The target is a carboxymuconolactone decarboxylase family protein from Sphingomonadaceae.

Target sequence: MTPEQREQYGRDWFQYTMTTPAPPSDSPYRQAGIANFVFGEMWSRPGLDMRTRRWITLACVGAADTVVPITAHVYAAMKSGDISYDEMMEFVVHFAVYSGWPKASIMEQVIRDQWARIEGEGGVVSLTKPAVPGE

Starting binder sequence: GLEEVVREILRLLKAGNFEAVLRFVESVDPEIFENPKHRRFFEIAKKFVRELKEEGFDPVKIANSLLLYIEFEGEDVFGASKLRELLSYFQ

Backbone model:
Amino acid sequence: MTPEQREQYGRDWFQYTMTTPAPPSDSPYRQAGIANFVFGEMWSRPGLDMRTRRWITLACVGAADTVVPITAHVYAAMKSGDISYDEMMEFVVHFAVYSGWPKASIMEQVIRDQWARIEGEGGVVSLTKPAVPGE
Amino acid sequence: GLEEVVREILRLLKAGNFEAVLRFVESVDPEIFENPKHRRFFEIAKKFVRELKEEGFDPVKIANSLLLYIEFEGEDVFGASKLRELLSYFQ
């Protein structure tokens, strides 16, 4: 895989994972992390399916209490159809036990807001898993 | 300035008027921004929107990528407190 293929594969996996095209960045960390390492190499690994990776990610970003990662991953989980609204609400109940009431309240509000947003966009979409370049 | 432009983008996004987001971004000349960081931030956004249109992405996907851009890159321009305030209008 050439450097150019690796970068495009990372952007394709970002879009598959996050349901939107990868935004540009002047940050070397975000460019390398988003395009190549996080999405092209970690999310593409076969050992866990997308749904399992989404549950792990949601718990991690929710516990870290960072609004933007919470919003983006909640949106993507439901927009992709990988996790239903009802399943997300069940997740909040479980998440509250280990992360506490204030963080669970934030997660619940984000889920409701993002679902309303998804409904306004015309509902969930199914995306095609990226092909490995040269295969 | 840039704050007001971002507020309008977010208002249109919340209203679900995705084509209007794209038209609004296209209508704003980056040269109106006196602050060089604001000008560069918006120049990048405008170029990105144009590139995604040329690649054939639909307005919903382009507008949502622009939202992610504001969310991920906006702290460098506005700072964390102001960015949080701006994003509160979206919710």
């Amino acid at each position: 895989m050439t450097p150019e293929q690796r970068e495009q594969y990372g952007r394709d996996w970002f879009q598959y994972t996050m349901t939107t095209p990868a935004p540009p960045s002047d940050s070397p960390y975000r460019q390398a992390g988003i395009a190549n390492f996080v999405f092209g190499e970690m999310w593409s690994r076969p050992g866990l399916d997308m749904r399992t990776r989404r549950w792990i990610t949601l718990a991690c970003v929710g516990a870290a209490d960072t609004v933007v990662p919470i919003t983006a991953h909640v949106y993507a989980a439901m927009k992709s159809g990988d996790i239903s609204y009802d399943e997300m609400m069940e997740f909040v109940v479980h998440f509250a036990v280990y992360s506490g009431w204030p963080k669970a309240s934030i997660m619940e509000q984000v889920i409701r807001d993002q679902w309303a947003r998804i409904e306004g966009e015309g509902g969930v979409v199914s995306l095609t898993k990226p092909a490995v370049p040269g295969e | 300035g840039l704050e007001e432009v971002v507020r309008e983008i977010l208002r249109l996004l919340k209203a679900g008027n995705f084509e209007a987001v794209l038209r609004f971004v296209e209508s704003v000349d980056p040269e109106i921004f006196e602050n060089p960081k604001h000008r560069r931030f918006f120049e990048i956004a405008k170029k990105f929107v144009r590139e995604l249109k040329e690649e054939g992405f639909d307005p919903v996907k382009i507008a949502n990528s622009l939202l992610l851009y504001i969310e991920f890159e906006g702290e460098d321009v506005f700072g964390a407190s102001k960015l949080r305030e701006l994003l509160s209008y979206f919710q």

All structures and outcomes described here were predicted by computation, and none was measured experimentally.

Ile44Val + Leu52Val + Leu67Lys + Leu87Tyr was predicted to bind worse than the starting design. Val44 still lay against the target's Pro24, and Tyr87 reached target Thr71, but the shorter Val52 only grazed target Pro21. Lys67 brought a positive charge close to target Arg117. Repulsion and looser packing were both plausible costs, and the starting design was kept.

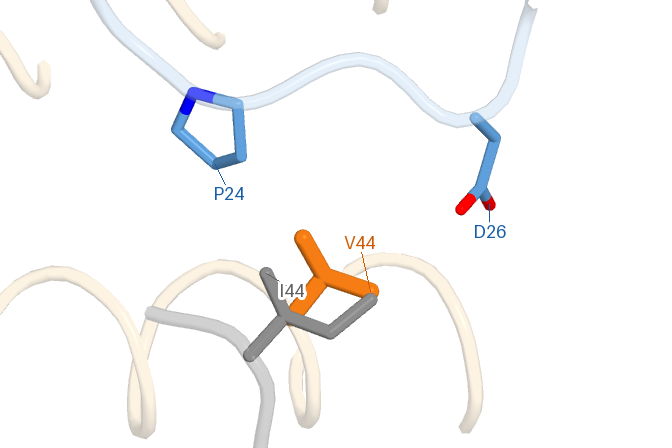
Ile44Val near target Pro24 and Asp26, with the old side chain gray, the new one orange and target residues blue. Here and below, any dashes link polar atoms that lie close in one sampled model; a bond that most other predictions lack is treated as absent in the text.

Lys61Gln increased predicted affinity and became the best design so far. In the binder's fourth helix, Lys61 had brushed several target residues, whereas Gln61 settled against Pro21. Binder Phe72 also gained contact with target Pro23 and Arg30, although binder Asp76 lost its salt bridge to Arg30. A shorter, neutral side chain may have fitted better beside the nonpolar proline ring.

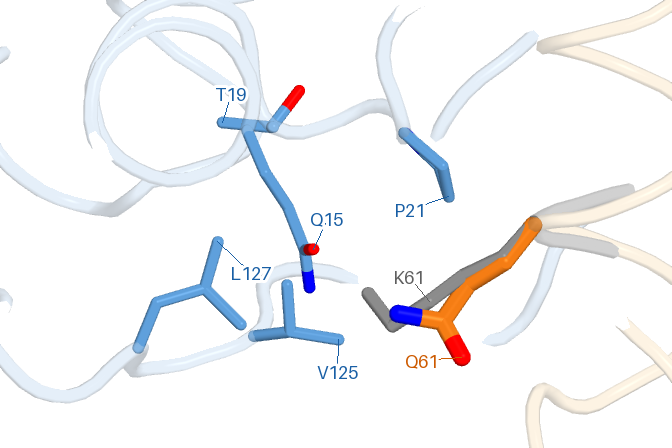
Lys61Gln with target Gln15, Thr19, Pro21, Val125 and Leu127.

Glu73Gln left predicted affinity about the same and was not kept. Farther along that helix, Glu73 had formed a hydrogen bond to target Ser25 and a salt bridge to Arg30, but sat near the like-charged Asp26. Gln73 touched Arg30 and hydrogen-bonded to the target's Pro24 backbone. Losing an attraction and a repulsion together may have balanced out.

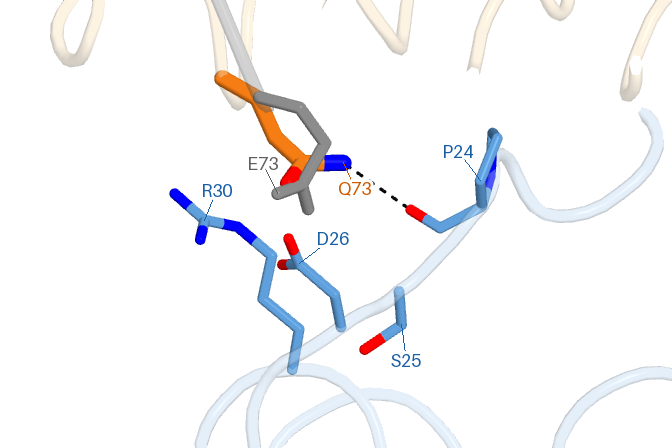
Glu73Gln with target Pro24, Ser25, Asp26 and Arg30.

Glu73Asp also scored level with the best design so far and was set aside. The shorter acid kept the salt bridge to target Arg30 but gave up Ser25, while binder Tyr69 lost contact with target Pro23. Neither lost contact appeared essential.

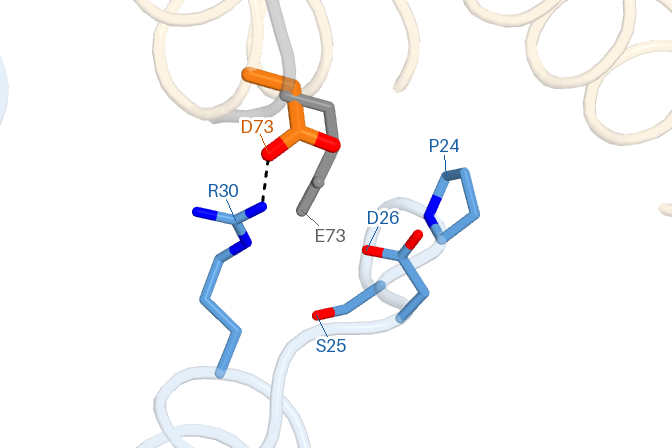
Glu73Asp beside target Pro24, Ser25, Asp26 and Arg30.

Gln61Lys + Glu73Asp was predicted to destabilize the complex greatly. Since Glu73Asp alone had been neutral, the return of lysine was the likely cause, at least in this pairing. Lys61 still touched target Pro21 and Asp73 still paired with Arg30, though binder Phe72 lost Arg30. These contacts did not explain so large a drop, and Gln61 stayed.

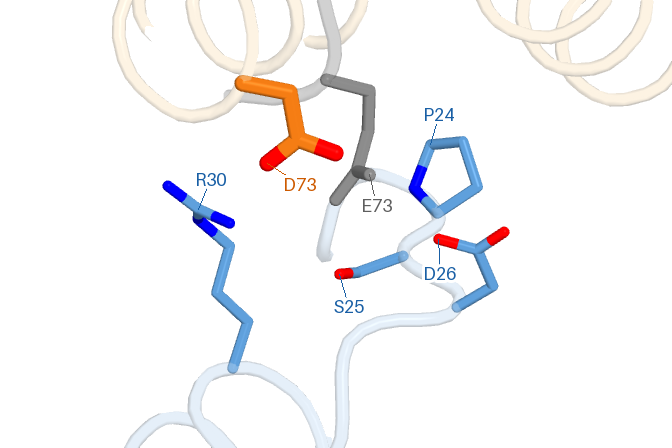
Glu73Asp, one of the pair of changes, with target Ser25, Asp26 and Arg30.

Gln61His + Asn64Lys + Tyr69Glu + Phe72Trp was far inferior by the score, and no reliable binding arrangement emerged. All four changes fell on the fourth helix. Asn64 had hydrogen-bonded to target Tyr75, Arg117 and Glu121, and Tyr69 had covered target Pro23 and Pro24. Disturbing that network or placing a charge against the prolines could have hurt, but the causes could not be separated.

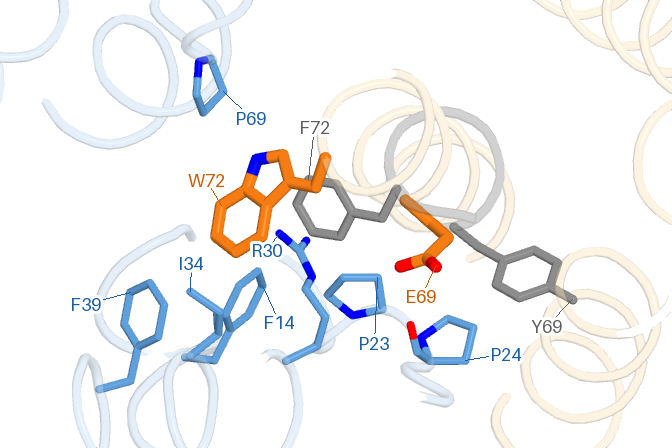
Phe72Trp and Tyr69Glu with target residues including Phe14, Pro23, Pro24 and Arg30.

Phe90His made no appreciable difference by the score and was not adopted. In these models, neither ring at this position in the binder's last helix held a consistent target contact, which probably explained the indifference.

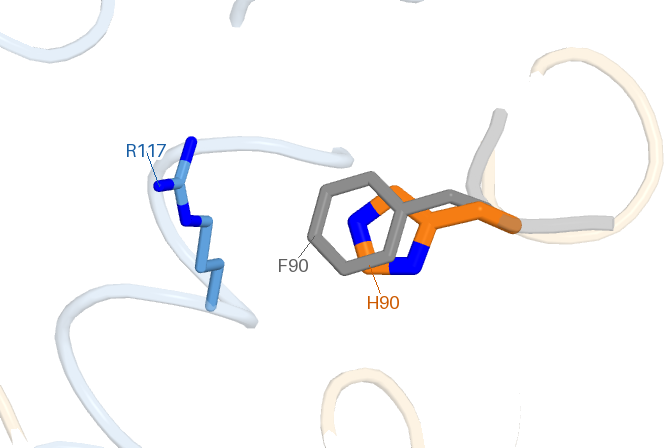
Phe90His near target Arg117.

With Glu31Asp + Phe48Ser + Phe72Glu + Glu73Asp, predicted affinity held steady, and the best design so far stood. Binder position 31 lay off the interface. Ser48 kept only Pro24 of the target's Ala22, Pro23 and Pro24. Glu72 gave up target Phe14 and Pro23 but formed a salt bridge to Arg30, while Asp73 lost its own and sat near target Asp26. The new charge pair may have offset the lost packing.

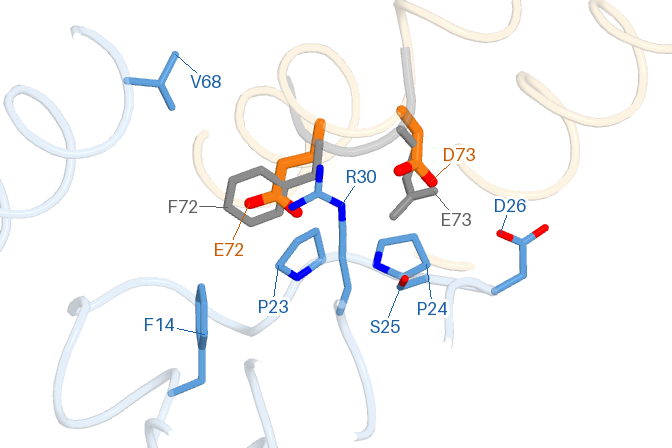
Phe72Glu and Glu73Asp with target residues including Phe14, Pro23, Asp26 and Arg30.

Ser65Leu sharply decreased predicted affinity and left the binder without a dependable placement. Ser65, in the fourth helix, had nestled against target Pro21 and hydrogen-bonded to its backbone. Leucine cannot make that side-chain bond and was probably too bulky for the space, so serine was retained.

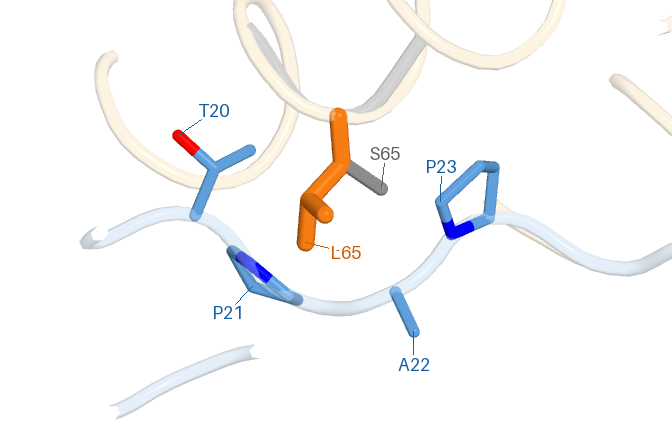
Ser65Leu, laid onto the earlier design's pose, with target Thr20, Pro21, Ala22 and Pro23.

Phe57Ile + Asn64Lys + Leu67Tyr + Leu68Phe was predicted to bind much worse. In the binder's loop, Ile57 lost target Gln15 and hardly reached Pro21, while Tyr67 found no lasting partner. Lys64 traded three hydrogen-bond partners for a salt bridge to target Glu121 and contact with Tyr75. Phe68 gained target Met18 and Ala72 but lost Thr20. The new contacts evidently did not compensate, and the design was dropped.

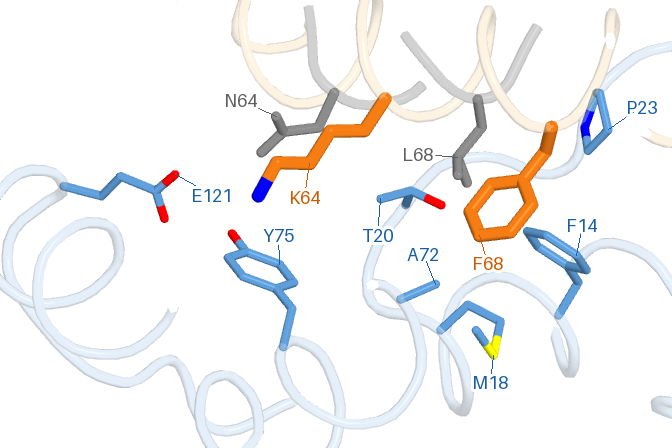
Leu68Phe and Asn64Lys with target residues including Phe14, Met18, Tyr75 and Glu121.

Glu73His was predicted to bind about as well as the best design so far and was not kept. His73 exchanged the links to target Ser25 and Arg30 for a hydrogen bond to the Pro24 backbone. Position 73 thus seemed tolerant of varied polar side chains.

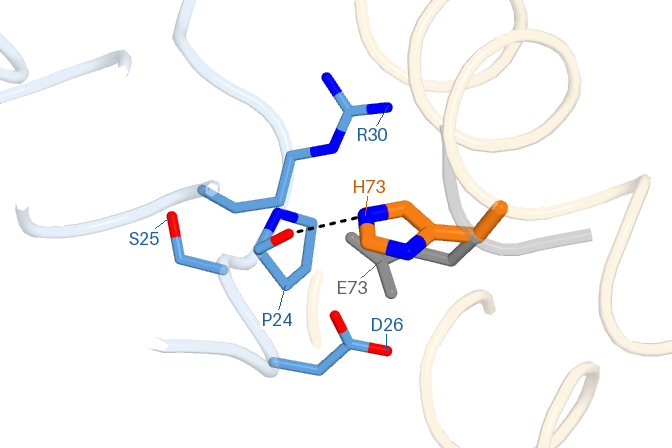
Glu73His with target Pro24, Ser25, Asp26 and Arg30.

Phe48His + Phe72Asp was predicted to stabilize the complex and became the best design so far. His48, in the third helix, kept a ring against target Pro23 and Pro24 while releasing Ala22. Asp72 gave up target Phe14 and Pro23 for a salt bridge to Arg30, and binder Glu73 loosened its contacts. Compared with the earlier Ser48 and Glu72 design, this one may have gained by forming the charge pair while keeping more proline contact. Neither change was tested alone.

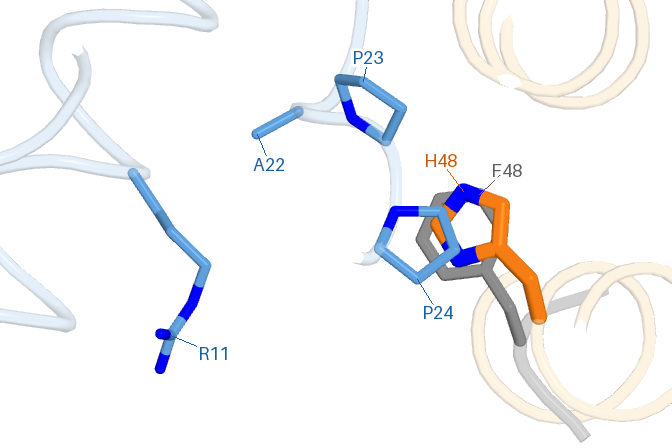
Phe48His with target Arg11, Ala22, Pro23 and Pro24.

Glu73Asp, tried on this new background, left the score essentially unchanged and was not retained. Glu73 had only skimmed target Ser25 and Arg30, and Asp73 similarly skimmed Pro24 and Arg30. With binder Asp72 supplying the salt bridge, little seemed to depend on its neighbor.

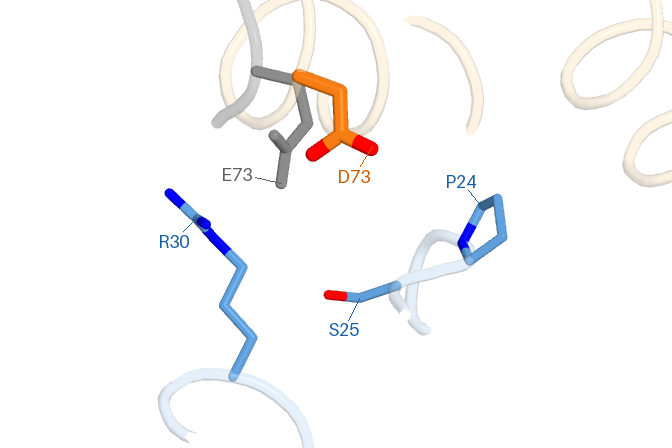
Glu73Asp near target Pro24, Ser25 and Arg30.

For Ile44Val + Leu52Tyr + Gln61Trp + Ser65Phe, predicted affinity fell steeply, and no convincing complex was modelled. Binder Leu52, Gln61 and Ser65 had all touched target Pro21, and Ile44 had touched Pro24. Three aromatic replacements probably overcrowded the space around Pro21, and phenylalanine could not supply serine's hydrogen bond.

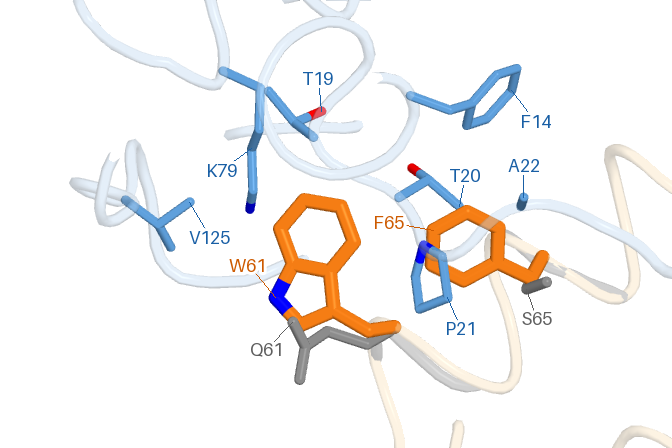
Gln61Trp and Ser65Phe, laid onto the earlier design's pose, with target residues including Thr19, Thr20 and Pro21.

Leu52Glu + Leu68Ile was also far inferior by the score, with the binder's position left uncertain. Leu52 had rested on target Pro21, and Leu68 on Phe14, Thr20 and Pro23. Glutamate would put a charge against a nonpolar ring, while isoleucine branches closer to the backbone and might fill the site poorly. Either could have been responsible, and both leucines stayed.

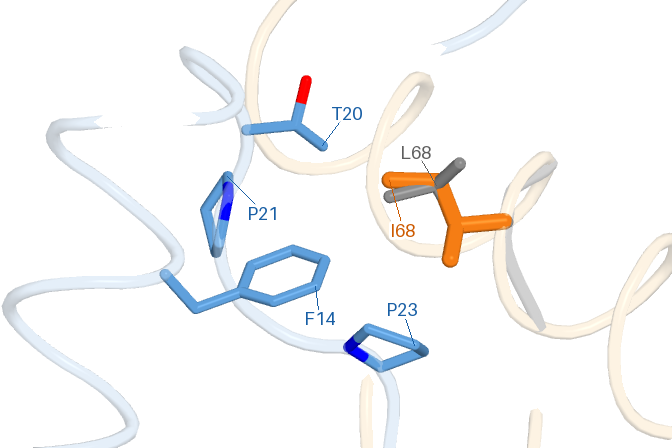
Leu68Ile, laid onto the earlier design's pose, with target Phe14, Thr20, Pro21 and Pro23.

Val60Ile + Asn64Asp + Tyr69His + Asp72Arg was predicted to destabilize the complex severely and gave no trustworthy bound model. Val60 had touched target Glu121, and Tyr69 target Pro24. Asp64 would place an acid beside Glu121, and Arg72 would face the target's Arg30 with a like charge. Both repulsions were plausible, though neither was isolated.

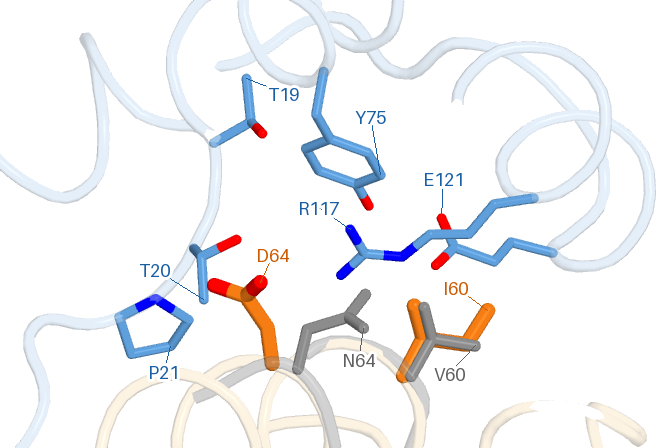
Asn64Asp and Val60Ile, laid onto the earlier design's pose, with target residues including Tyr75, Arg117 and Glu121.

Arg11Leu + Ile32Gln + Glu55Lys + Glu73Asp was predicted to bind better and was carried forward. Binder positions 11, 32 and 55 had no persistent target contact before or after, and Asp73 had none either. Elsewhere, binder Phe90 came to rest against target Arg117. The changed residues' contacts did not explain the gain, which may have come indirectly through the binder's shape or charge distribution.

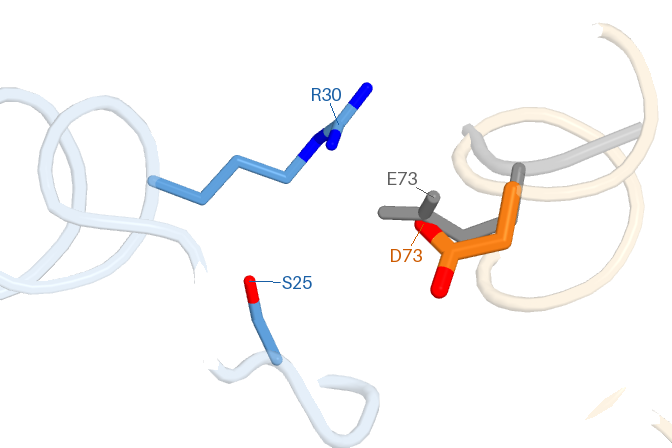
Glu73Asp with target Ser25 and Arg30.

That design was the overall best, with a confidently modelled interface and far better predicted binding than the start. It carried Arg11Leu + Ile32Gln + Phe48His + Glu55Lys + Lys61Gln + Phe72Asp + Glu73Asp.

Final binder sequence: GLEEVVREILLLLKAGNFEAVLRFVESVDPEQFENPKHRRFFEIAKKHVRELKEKGFDPVQIANSLLLYIEDDGEDVFGASKLRELLSYFQ

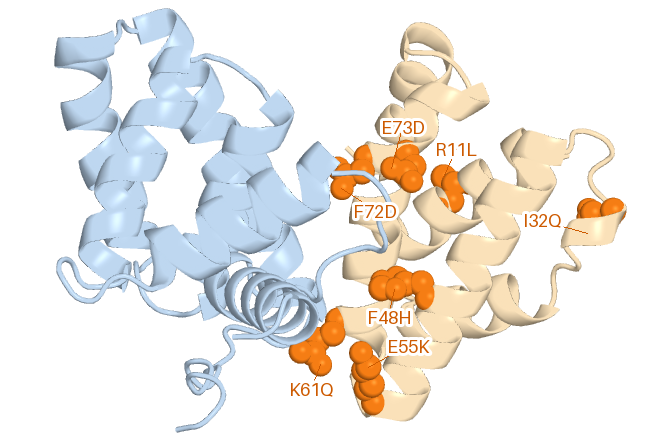
The whole final complex, with the target pale blue, the binder pale orange and side chains that differ from the start as orange spheres.

The predictions favored a binder fitted closely around the target's loop from Thr20 to Pro24. Around Pro21, that meant nonpolar Leu52 and Phe57, neutral Gln61 rather than lysine, and a small Ser65 bonding to the target backbone. Binder Leu68 met target Phe14, Thr20 and Pro23, while Ile44, His48 and Tyr69 covered Pro24. On the polar flanks, the models favored Asn64 bonding to target Tyr75, Arg117 and Glu121, and an acid at position 72 facing target Arg30, alongside His48. Position 73 accepted every polar residue tried.

The predictions argued most directly against leucine at position 65. Evidence from combined changes also cautioned against crowding Pro21, replacing Leu52 or Leu68, putting a charge at position 64, and setting positive side chains against the target's arginines.